Q: The target is the small subunit of molybdopterin converting factor from Bacillota: MKVKVRLTGLLAASCGFREKIVELPNDFTIAEAITFMNIPVSGIWIKSSVNGSLKNKSYVLQESDELYLFPIGGGG

The starting binder is a nanobody: QVQLVESGGGLVQAGGSLKVSCAASGRTVSDYTMAWFRQAPGKEREFVSGINTDGILFYADSVKGRFTISRDNTKNTVSLQMDSLKPEDTAVYYCAAYGIDTGGGGGRGYLQYWGQGTQVTVSS

Computed backbone of the complex, before any changes:
């Protein structure tokens, strides 16, 4: 399945990309995609949205979804 | 740019075993998430197995317990040991690599690379 993955802020800087259409395994959750792609989330809080709506990381991605990952401040 | 070449495909009877391998050139396999996909005639390409840069393993439910992915950094290969093969496993098996390409010219980015595939045929 193809998913557009978008990153912002420190997460984009750490990963070295801001946006990419990636072919991922069918039925992957957001959490599995993060681990599979080696997106470095250790020590930071992130939120995820799909097609403009916030989703928890157990959400199962669908073909042509736009997955947006962004860091949030923990002390705020 | 990384180049990927699959090998080890062939004809095997149901219940048999086969090992397919993916050799990478240009880059080290441990720097990428490496994966196997397969495509049977008339079907969409489907995920089989993967191993990320940290060594975390992924398996499709249909192959879990029968297939084993491994990485050999000395040979710069990723292999898929396929046991208890079924006719439903018949497909072209593709190797894929996911990661940041630091090559020249067009800038850096997250890229996916694909091999040309190797045919696995399981007869009943």
């Amino acid at each position: 399945m193809k998913v557009k993955v978008r990153l912002t802020g420190l997460l984009a800087a750490s990963c070295g990309f801001r946006e990419k259409i990636v072919e991922l395994p069918n039925d992957f959750t957001i959490a599995e995609a993060i681990t599979f792609m080696n997106i470095p989330v250790s020590g930071i809080w992130i939120k995820s949205s799909v097609n403009g709506s916030l989703k928890n990381k157990s959400y199962v991605l669908q073909e042509s979804d736009e997955l947006y990952l962004f860091p949030i401040g923990g002390g705020g | 740019q990384v180049q990927l070449v699959e090998s080890g495909g062939g004809l095997v009877q149901a219940g048999g075993s086969l090992k397919v391998s993916c050799a990478a050139s240009g880059r080290t396999v441990s720097d990428y998430t490496m994966a196997w996909f397969r495509q049977a005639p008339g079907k969409e390409r489907e995920f089989v197995s993967g191993i990320n840069t940290d060594g975390i393993l992924f398996y499709a439910d249909s192959v879990k317990g029968r297939f084993t992915i491994s990485r050999d950094n000395t040979k710069n290969t990723v292999s898929l040991q396929m046991d208890s093969l079924k006719p439903e496993d018949t497909a072209v098996y593709y190797c894929a690599a996911y990661g940041i390409d630091t090559g020249g010219g067009g800038g850096r980015g997250y890229l996916q690379y694909w091999g040309q595939g190797t045919q696995v045929t399981v007869s009943s």

How does it sit on the target?

A: The structures and effects on binding described here are all computed, not measured. Numbering runs sequentially along each chain, without an antibody scheme.

The binder's T33, F47, F58 and Y98 gather around F36, on a target helix. In CDR3, Y98 and Q112 hydrogen-bond to a target strand at the backbone of E23, whose side chain forms a salt bridge with the binder's framework R45. The binder's Y110 lies across target F17, K20, V22 and M37, while its T33, N52 and T53 hydrogen-bond to target N38.

Q: With that design as the template, how does A35->G + F58->D + Q112->F change predicted affinity?

A: It probably lowers it sharply, and the mutant has no reliable pose. In the template, A35 grazes target F36, F58 rests against target F28, T35 and F36, and Q112 holds the target strand. A charge facing aromatic rings may be costly, but no single swap can be blamed.

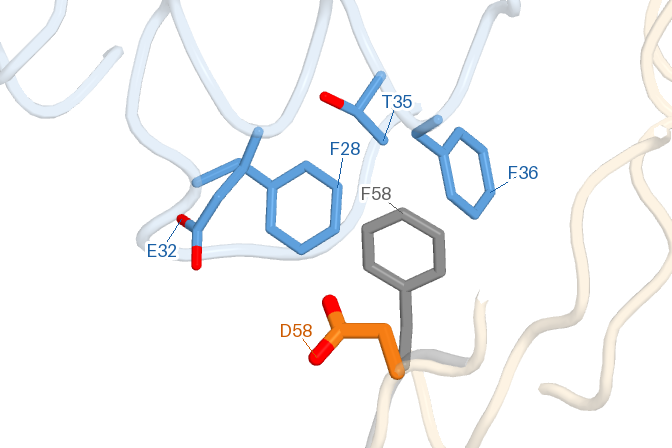
F58->D overlaid on the template's pose near target F28, E32, T35 and F36, with the old side chain gray, the new one orange and target residues blue. Only one of the repeated predictions is pictured each time, with dashes for its possible hydrogen bonds; the text counts only contacts that most of the models share.

Q: Were the binder to carry T33->I + F58->M + Y110->N, how would it fare?

A: Likely far worse than the template, with no dependable placement. The swaps remove the T33 hydroxyl near target F36 and N38, the F58 ring beside the helix, and the Y110 ring that covers target F17, V22 and M37. Any of these could matter.

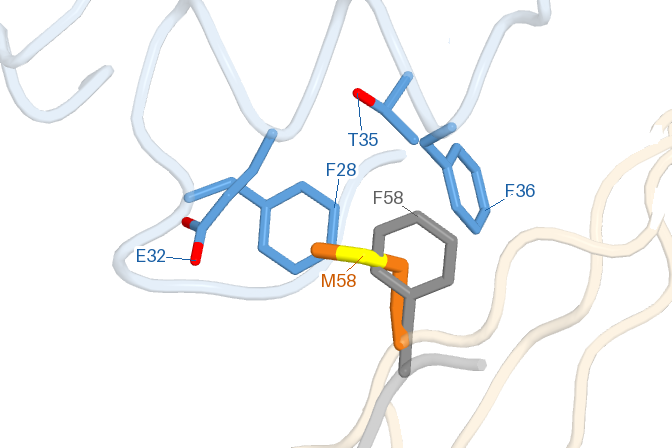
F58->M beside target F28, E32, T35 and F36.

Q: Is F58->S alone predicted to weaken or strengthen binding?

A: It is predicted to weaken it greatly, leaving the pose uncertain. Serine is small and polar, so it presumably cannot cover target F28 and F36 as this CDR2 phenylalanine does.

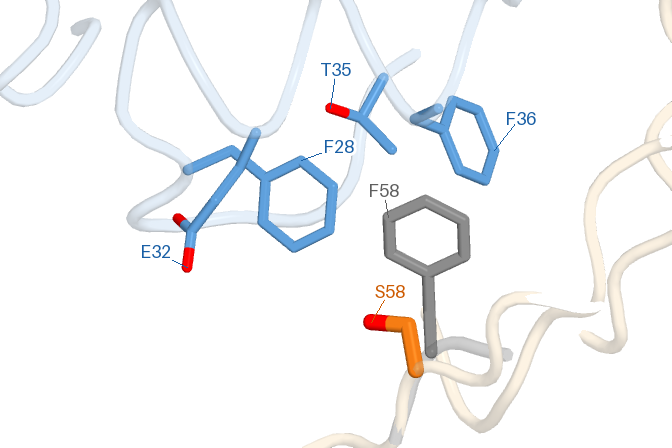
F58->S with target F28, E32, T35 and F36.

Q: Is F58->E a favourable change?

A: No, it is predicted to be strongly unfavourable, and no clear pose emerges. Glutamate has more reach than serine, but burying its charge against target F28 and F36 would mean shedding water, and target E32 nearby may repel it.

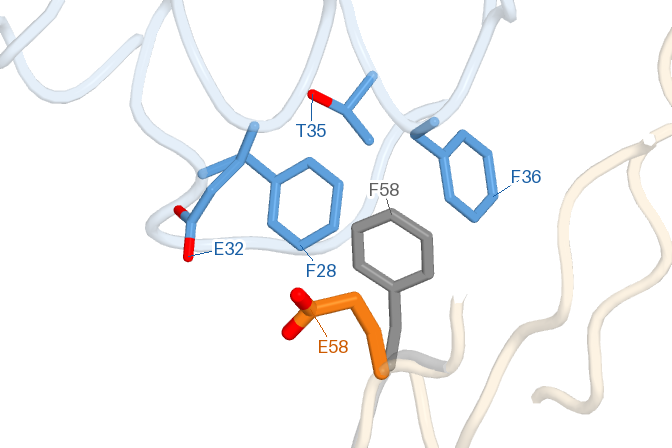
F58->E overlaid on the template's pose near target F28, E32, T35 and F36.

Q: Does Y98->Q weaken modelled binding?

A: Yes, in the prediction it does. Glutamine keeps the hydrogen bond to the backbone of target E23 but gives up the ring's contact with target V22 and F36. The binder's Q112 also loses its bond to that backbone. Hydrogen bonding alone seems insufficient at position 98.

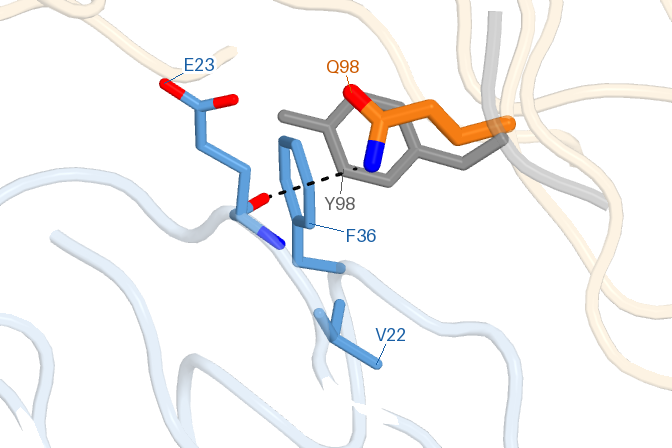
Y98->Q with target V22, E23 and F36.

Q: How does I56->Y change predicted affinity?

A: It probably leaves it about unchanged. Either side chain leans on target T35 from CDR2, and the larger ring finds no new partner. The template keeps I56.

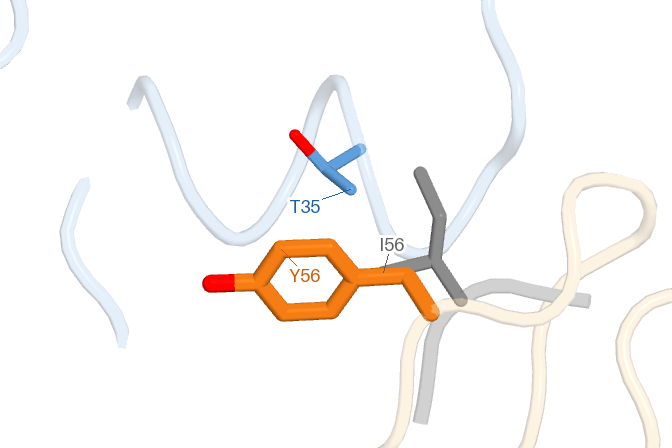
I56->Y beside target T35.

Q: Were the binder to carry Y110->F, how would it fare?

A: Likely worse than the template. The ring still covers target F17, K20, V22 and M37, but hydrogen bonds to target K20 and the M37 backbone give way to a backbone bond with target C15. The binder's N52 also lets go of target N38. The tyrosine hydroxyl may help seat the loop.

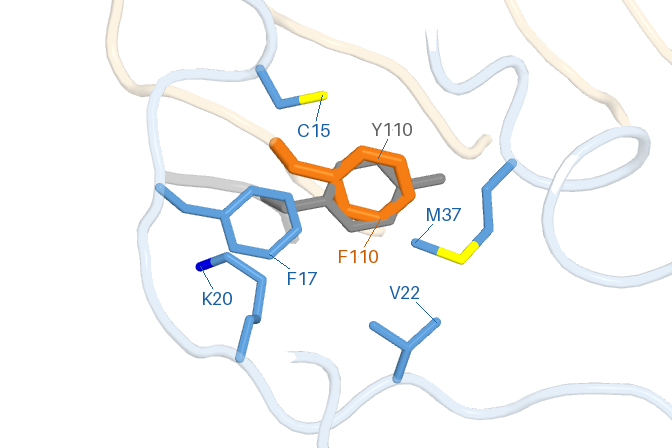
Y110->F among target C15, F17, K20, V22 and M37.

Q: Is F58->G expected to weaken or strengthen binding?

A: It is expected to weaken it severely, and the mutant cannot be placed with confidence. Glycine leaves no side chain to meet target F28, T35 and F36, again suggesting a need for nonpolar bulk.

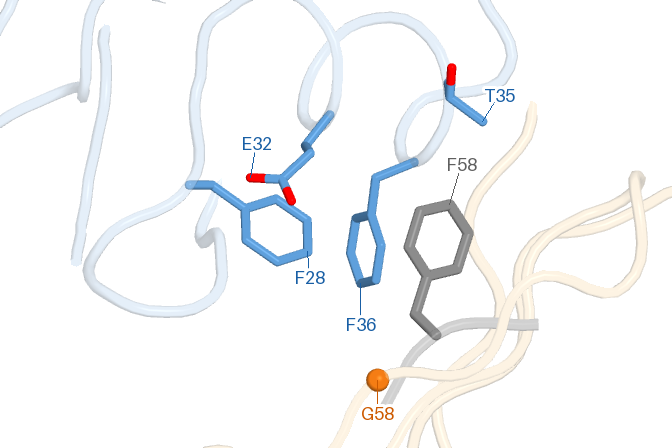
F58->G near target F28, E32, T35 and F36.

Q: Is G109->Y a favourable change?

A: It is predicted to be neutral, so it is not kept. This CDR3 glycine only brushes target G16, and tyrosine only brushes target C15 and G16, so the ring apparently adds little. The binder's N52 loses some contact with target N38.

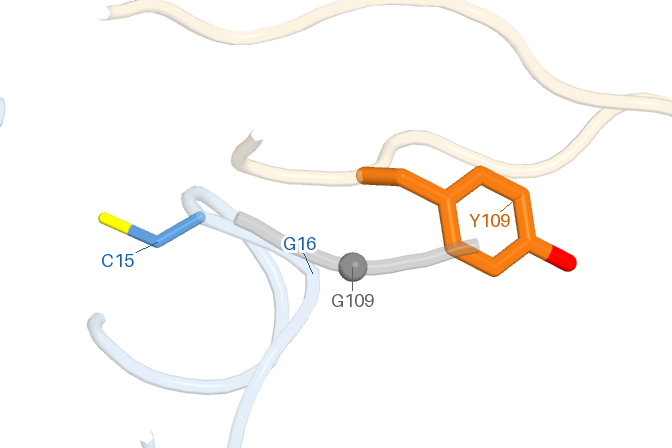
G109->Y beside target C15 and G16.

Q: Does F58->I weaken modelled binding?

A: No, it is predicted to strengthen it, and this mutant becomes the template. Isoleucine keeps target F28 and F36 while releasing T35, and the binder's Y98 gains contact with target M37. A nonpolar side chain seems to serve here without being aromatic. The binder's T33 and N52 lose hydrogen bonds to target N38, and N52 also loses its bond to target T35, so the contacts only partly explain the gain.

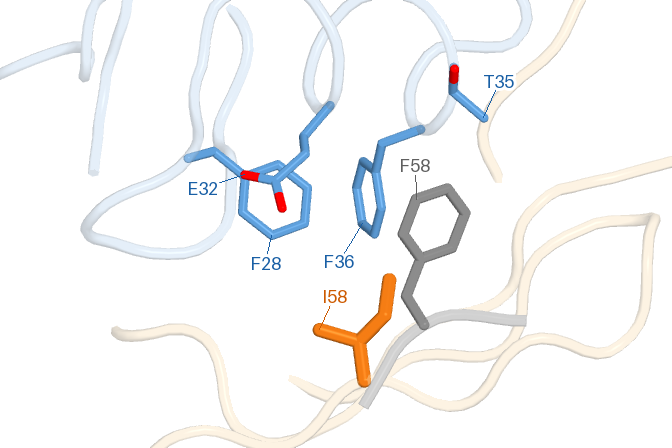
F58->I against target F28, E32, T35 and F36.

Q: How does D54->G change predicted affinity on that template?

A: It probably raises it, and the swap is carried forward. Neither residue has a steady target contact from this CDR2 position, so the effect looks indirect. Over in CDR3, L111 settles against target F17, V22 and M37, while Y110 comes off target F17 and K20 and loses its bond to the M37 backbone. Why the loop shifts is unclear.

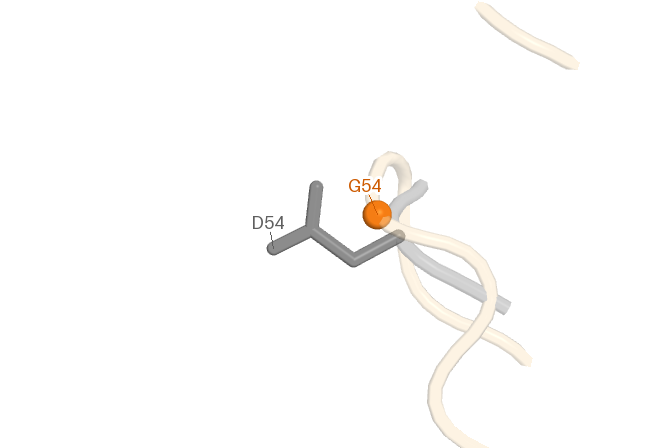
D54->G, with no target residue close enough to draw.

Q: Were the binder to carry T33->P + Y98->L + L111->I, how would it fare?

A: Likely far worse than the template, with no trustworthy pose. Proline cannot donate hydrogen bonds as T33 can near target F36, leucine lacks the hydroxyl Y98 offers the target strand, and isoleucine changes the shape facing target F17, V22 and M37. Their effects cannot be separated.

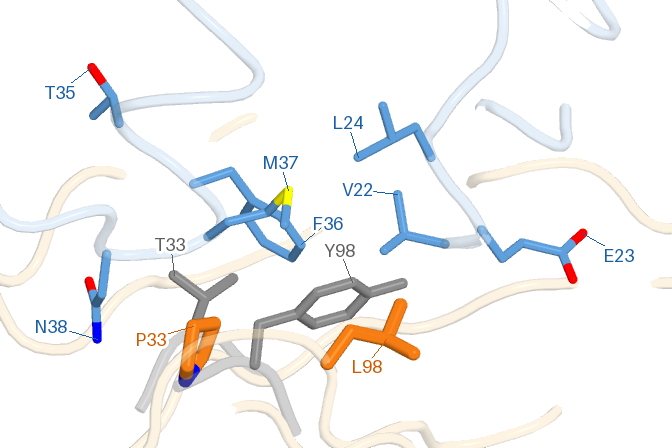
Y98->L and T33->P with target V22, E23, L24, T35, F36, M37 and N38.

Q: Is Q112->E predicted to weaken or strengthen binding?

A: It is predicted to weaken it greatly on this template. Glutamate keeps target V22 and the bond to the E23 backbone but no longer rests against E23. The binder's L111 leaves target F17 and V22 and its Y98 leaves target M37, although A35, Y98 and Y110 on the binder gain other contacts. Repulsion from target E23 may unsettle this particular arrangement of CDR3.

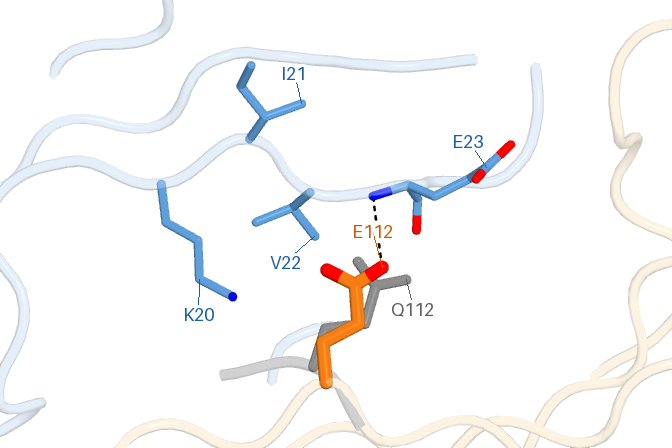
Q112->E along target K20, I21, V22 and E23.

Q: Is Y98->W + G109->Y + L111->N a favourable change?

A: No, it is predicted to be very unfavourable, and the pose is unresolved. Tryptophan may crowd the space between target V22 and F36, tyrosine may disturb the backbone bond G109 now makes with target G16, and asparagine puts a polar group where L111 meets nonpolar ones. None is isolated here.

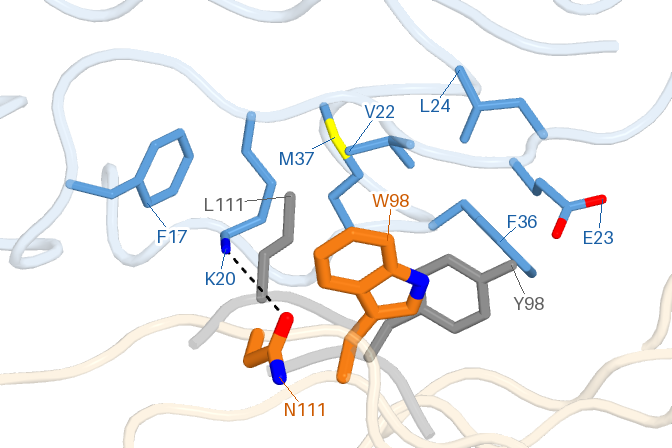
Y98->W and L111->N with target F17, K20, V22, E23, L24, F36 and M37.

Q: Does Y98->K + G99->K + R108->K weaken modelled binding?

A: Yes, a large loss is predicted, with no convincing pose. In the template, G99 only skims target M37 and N38, and R108 skims target G16. Trading the Y98 ring for a charge beside target V22, F36 and M37 is a plausible cause, though added bulk at binder position 99 could also hurt.

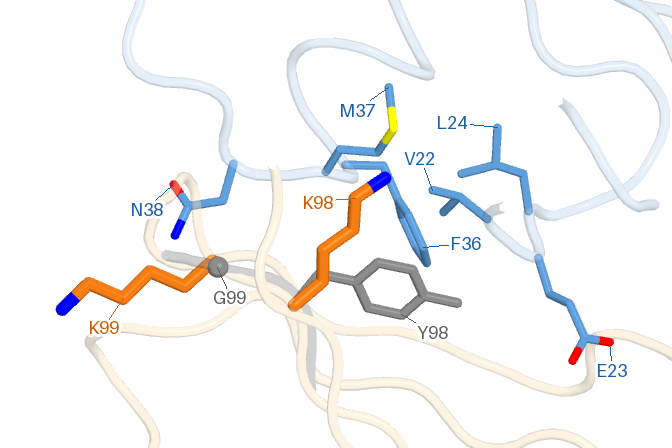
Y98->K and G99->K overlaid on the template's pose near target V22, E23, L24, F36, M37 and N38.

Q: How does I58->W + G109->S + Q112->E change predicted affinity?

A: It probably raises it, and all three swaps enter the template. W58 spans target F28 and F36 and recovers T35. S109 loses the backbone bond to target G16, and E112 keeps only target V22. Elsewhere, the binder's T33 regains its bond to target N38, A35 meets target F36, and Y98 trades target M37 for E23.

The broad tryptophan ring is a tempting explanation, but the swaps share the result. Notably, Q112->E is harmful alone and yet belongs to a better combination.

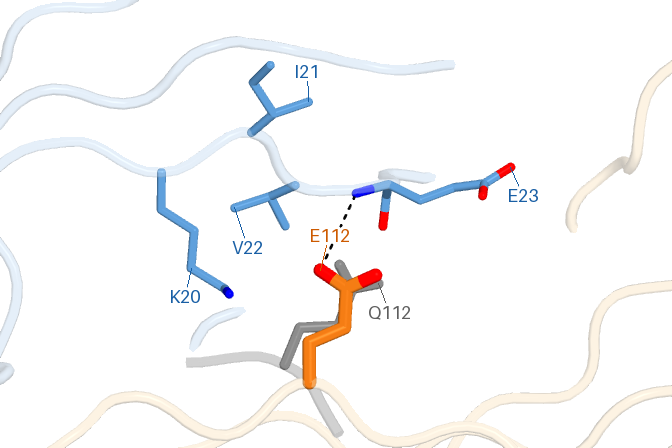
Q112->E beside target K20, I21, V22 and E23.

Q: Were the binder to carry S109->T, how would it fare?

A: Likely on par with the template, which keeps serine. Both residues lie at the fringe of target C15 and G16, where an extra methyl group seems to find nothing to fill.

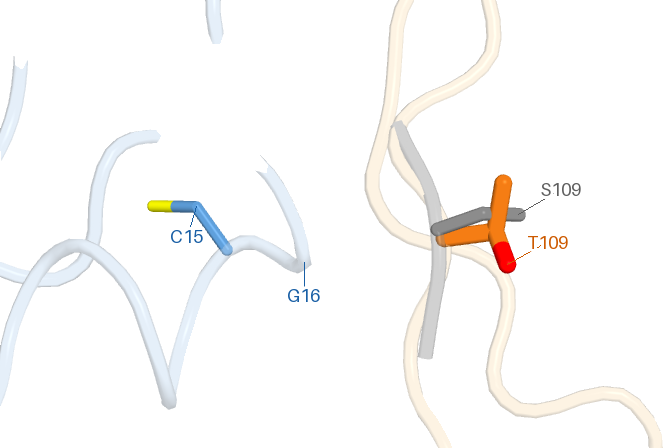
S109->T near target C15 and G16.

Q: Is T33->W expected to weaken or strengthen binding?

A: It is expected to weaken it drastically, with no settled pose. This CDR1 threonine fits against target F36 and hydrogen-bonds to its backbone and to target N38. Tryptophan lacks the hydroxyl and is probably too large for the space.

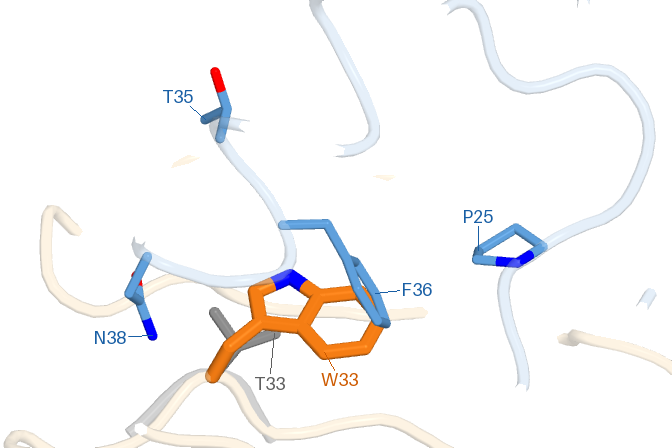
T33->W overlaid on the template's pose near target P25, T35, F36 and N38.

Q: Is T53->G + I56->R + G106->L a favourable change?

A: It is predicted to be neutral, and the template stands. Binder position 53 gives up a faint touch on target N38, R56 only grazes target E32 and T35, and binder position 106 has no steady partner either way. All three appear peripheral in this pose.

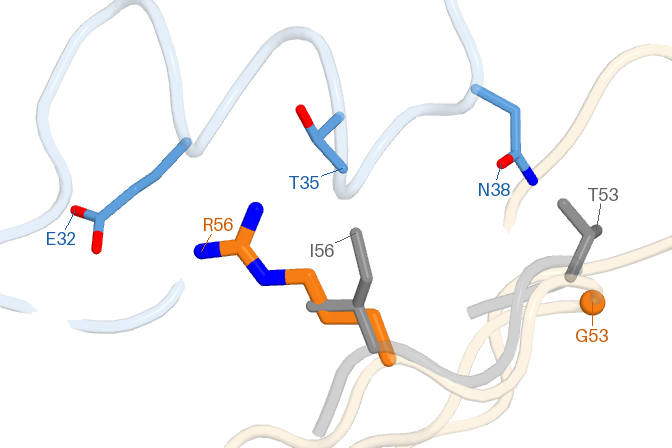
I56->R and T53->G with target E32, T35 and N38.

Q: Which design comes out best overall?

A: The one carrying D54->G + F58->W + G109->S + Q112->E relative to the start. It is predicted to bind far better than the starting design, with a confidently modelled interface. Its sequence is: QVQLVESGGGLVQAGGSLKVSCAASGRTVSDYTMAWFRQAPGKEREFVSGINTGGILWYADSVKGRFTISRDNTKNTVSLQMDSLKPEDTAVYYCAAYGIDTGGGGGRSYLEYWGQGTQVTVSS

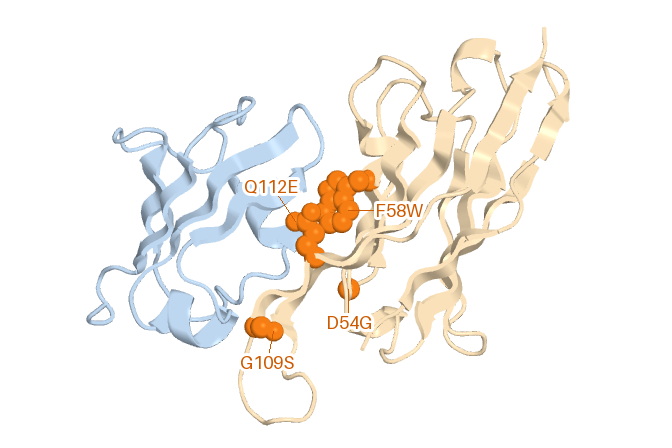
The whole final complex, with the target pale blue, the binder pale orange and side chains that differ from the start as orange spheres.

Q: What does this target want from a binder?

A: The predictions favour nonpolar cover for target F28 and F36. At binder position 58, phenylalanine serves, isoleucine does better, and tryptophan features in the best combination. Close by, they favour a small hydrogen-bonding threonine at 33 and a tyrosine at 98, which links target V22 and F36 while bonding to the E23 backbone. Tyrosine at 110 likewise supplies both a ring and a hydroxyl around target F17 and M37. The binder's framework contributes too, with R45 pairing with target E23 and F47 against target P25 and F36, though neither is varied.

Glycine at binder position 54 appears to help indirectly, while 56 and 109 tolerate the single swaps tried without gain. The predictions argue against tiny, polar or acidic residues at 58, great bulk at 33, and losing the ring at 98 or the hydroxyl at 110. Glutamate at 112, beside target E23, calls for caution, since it fares well only alongside W58 and S109 on the binder.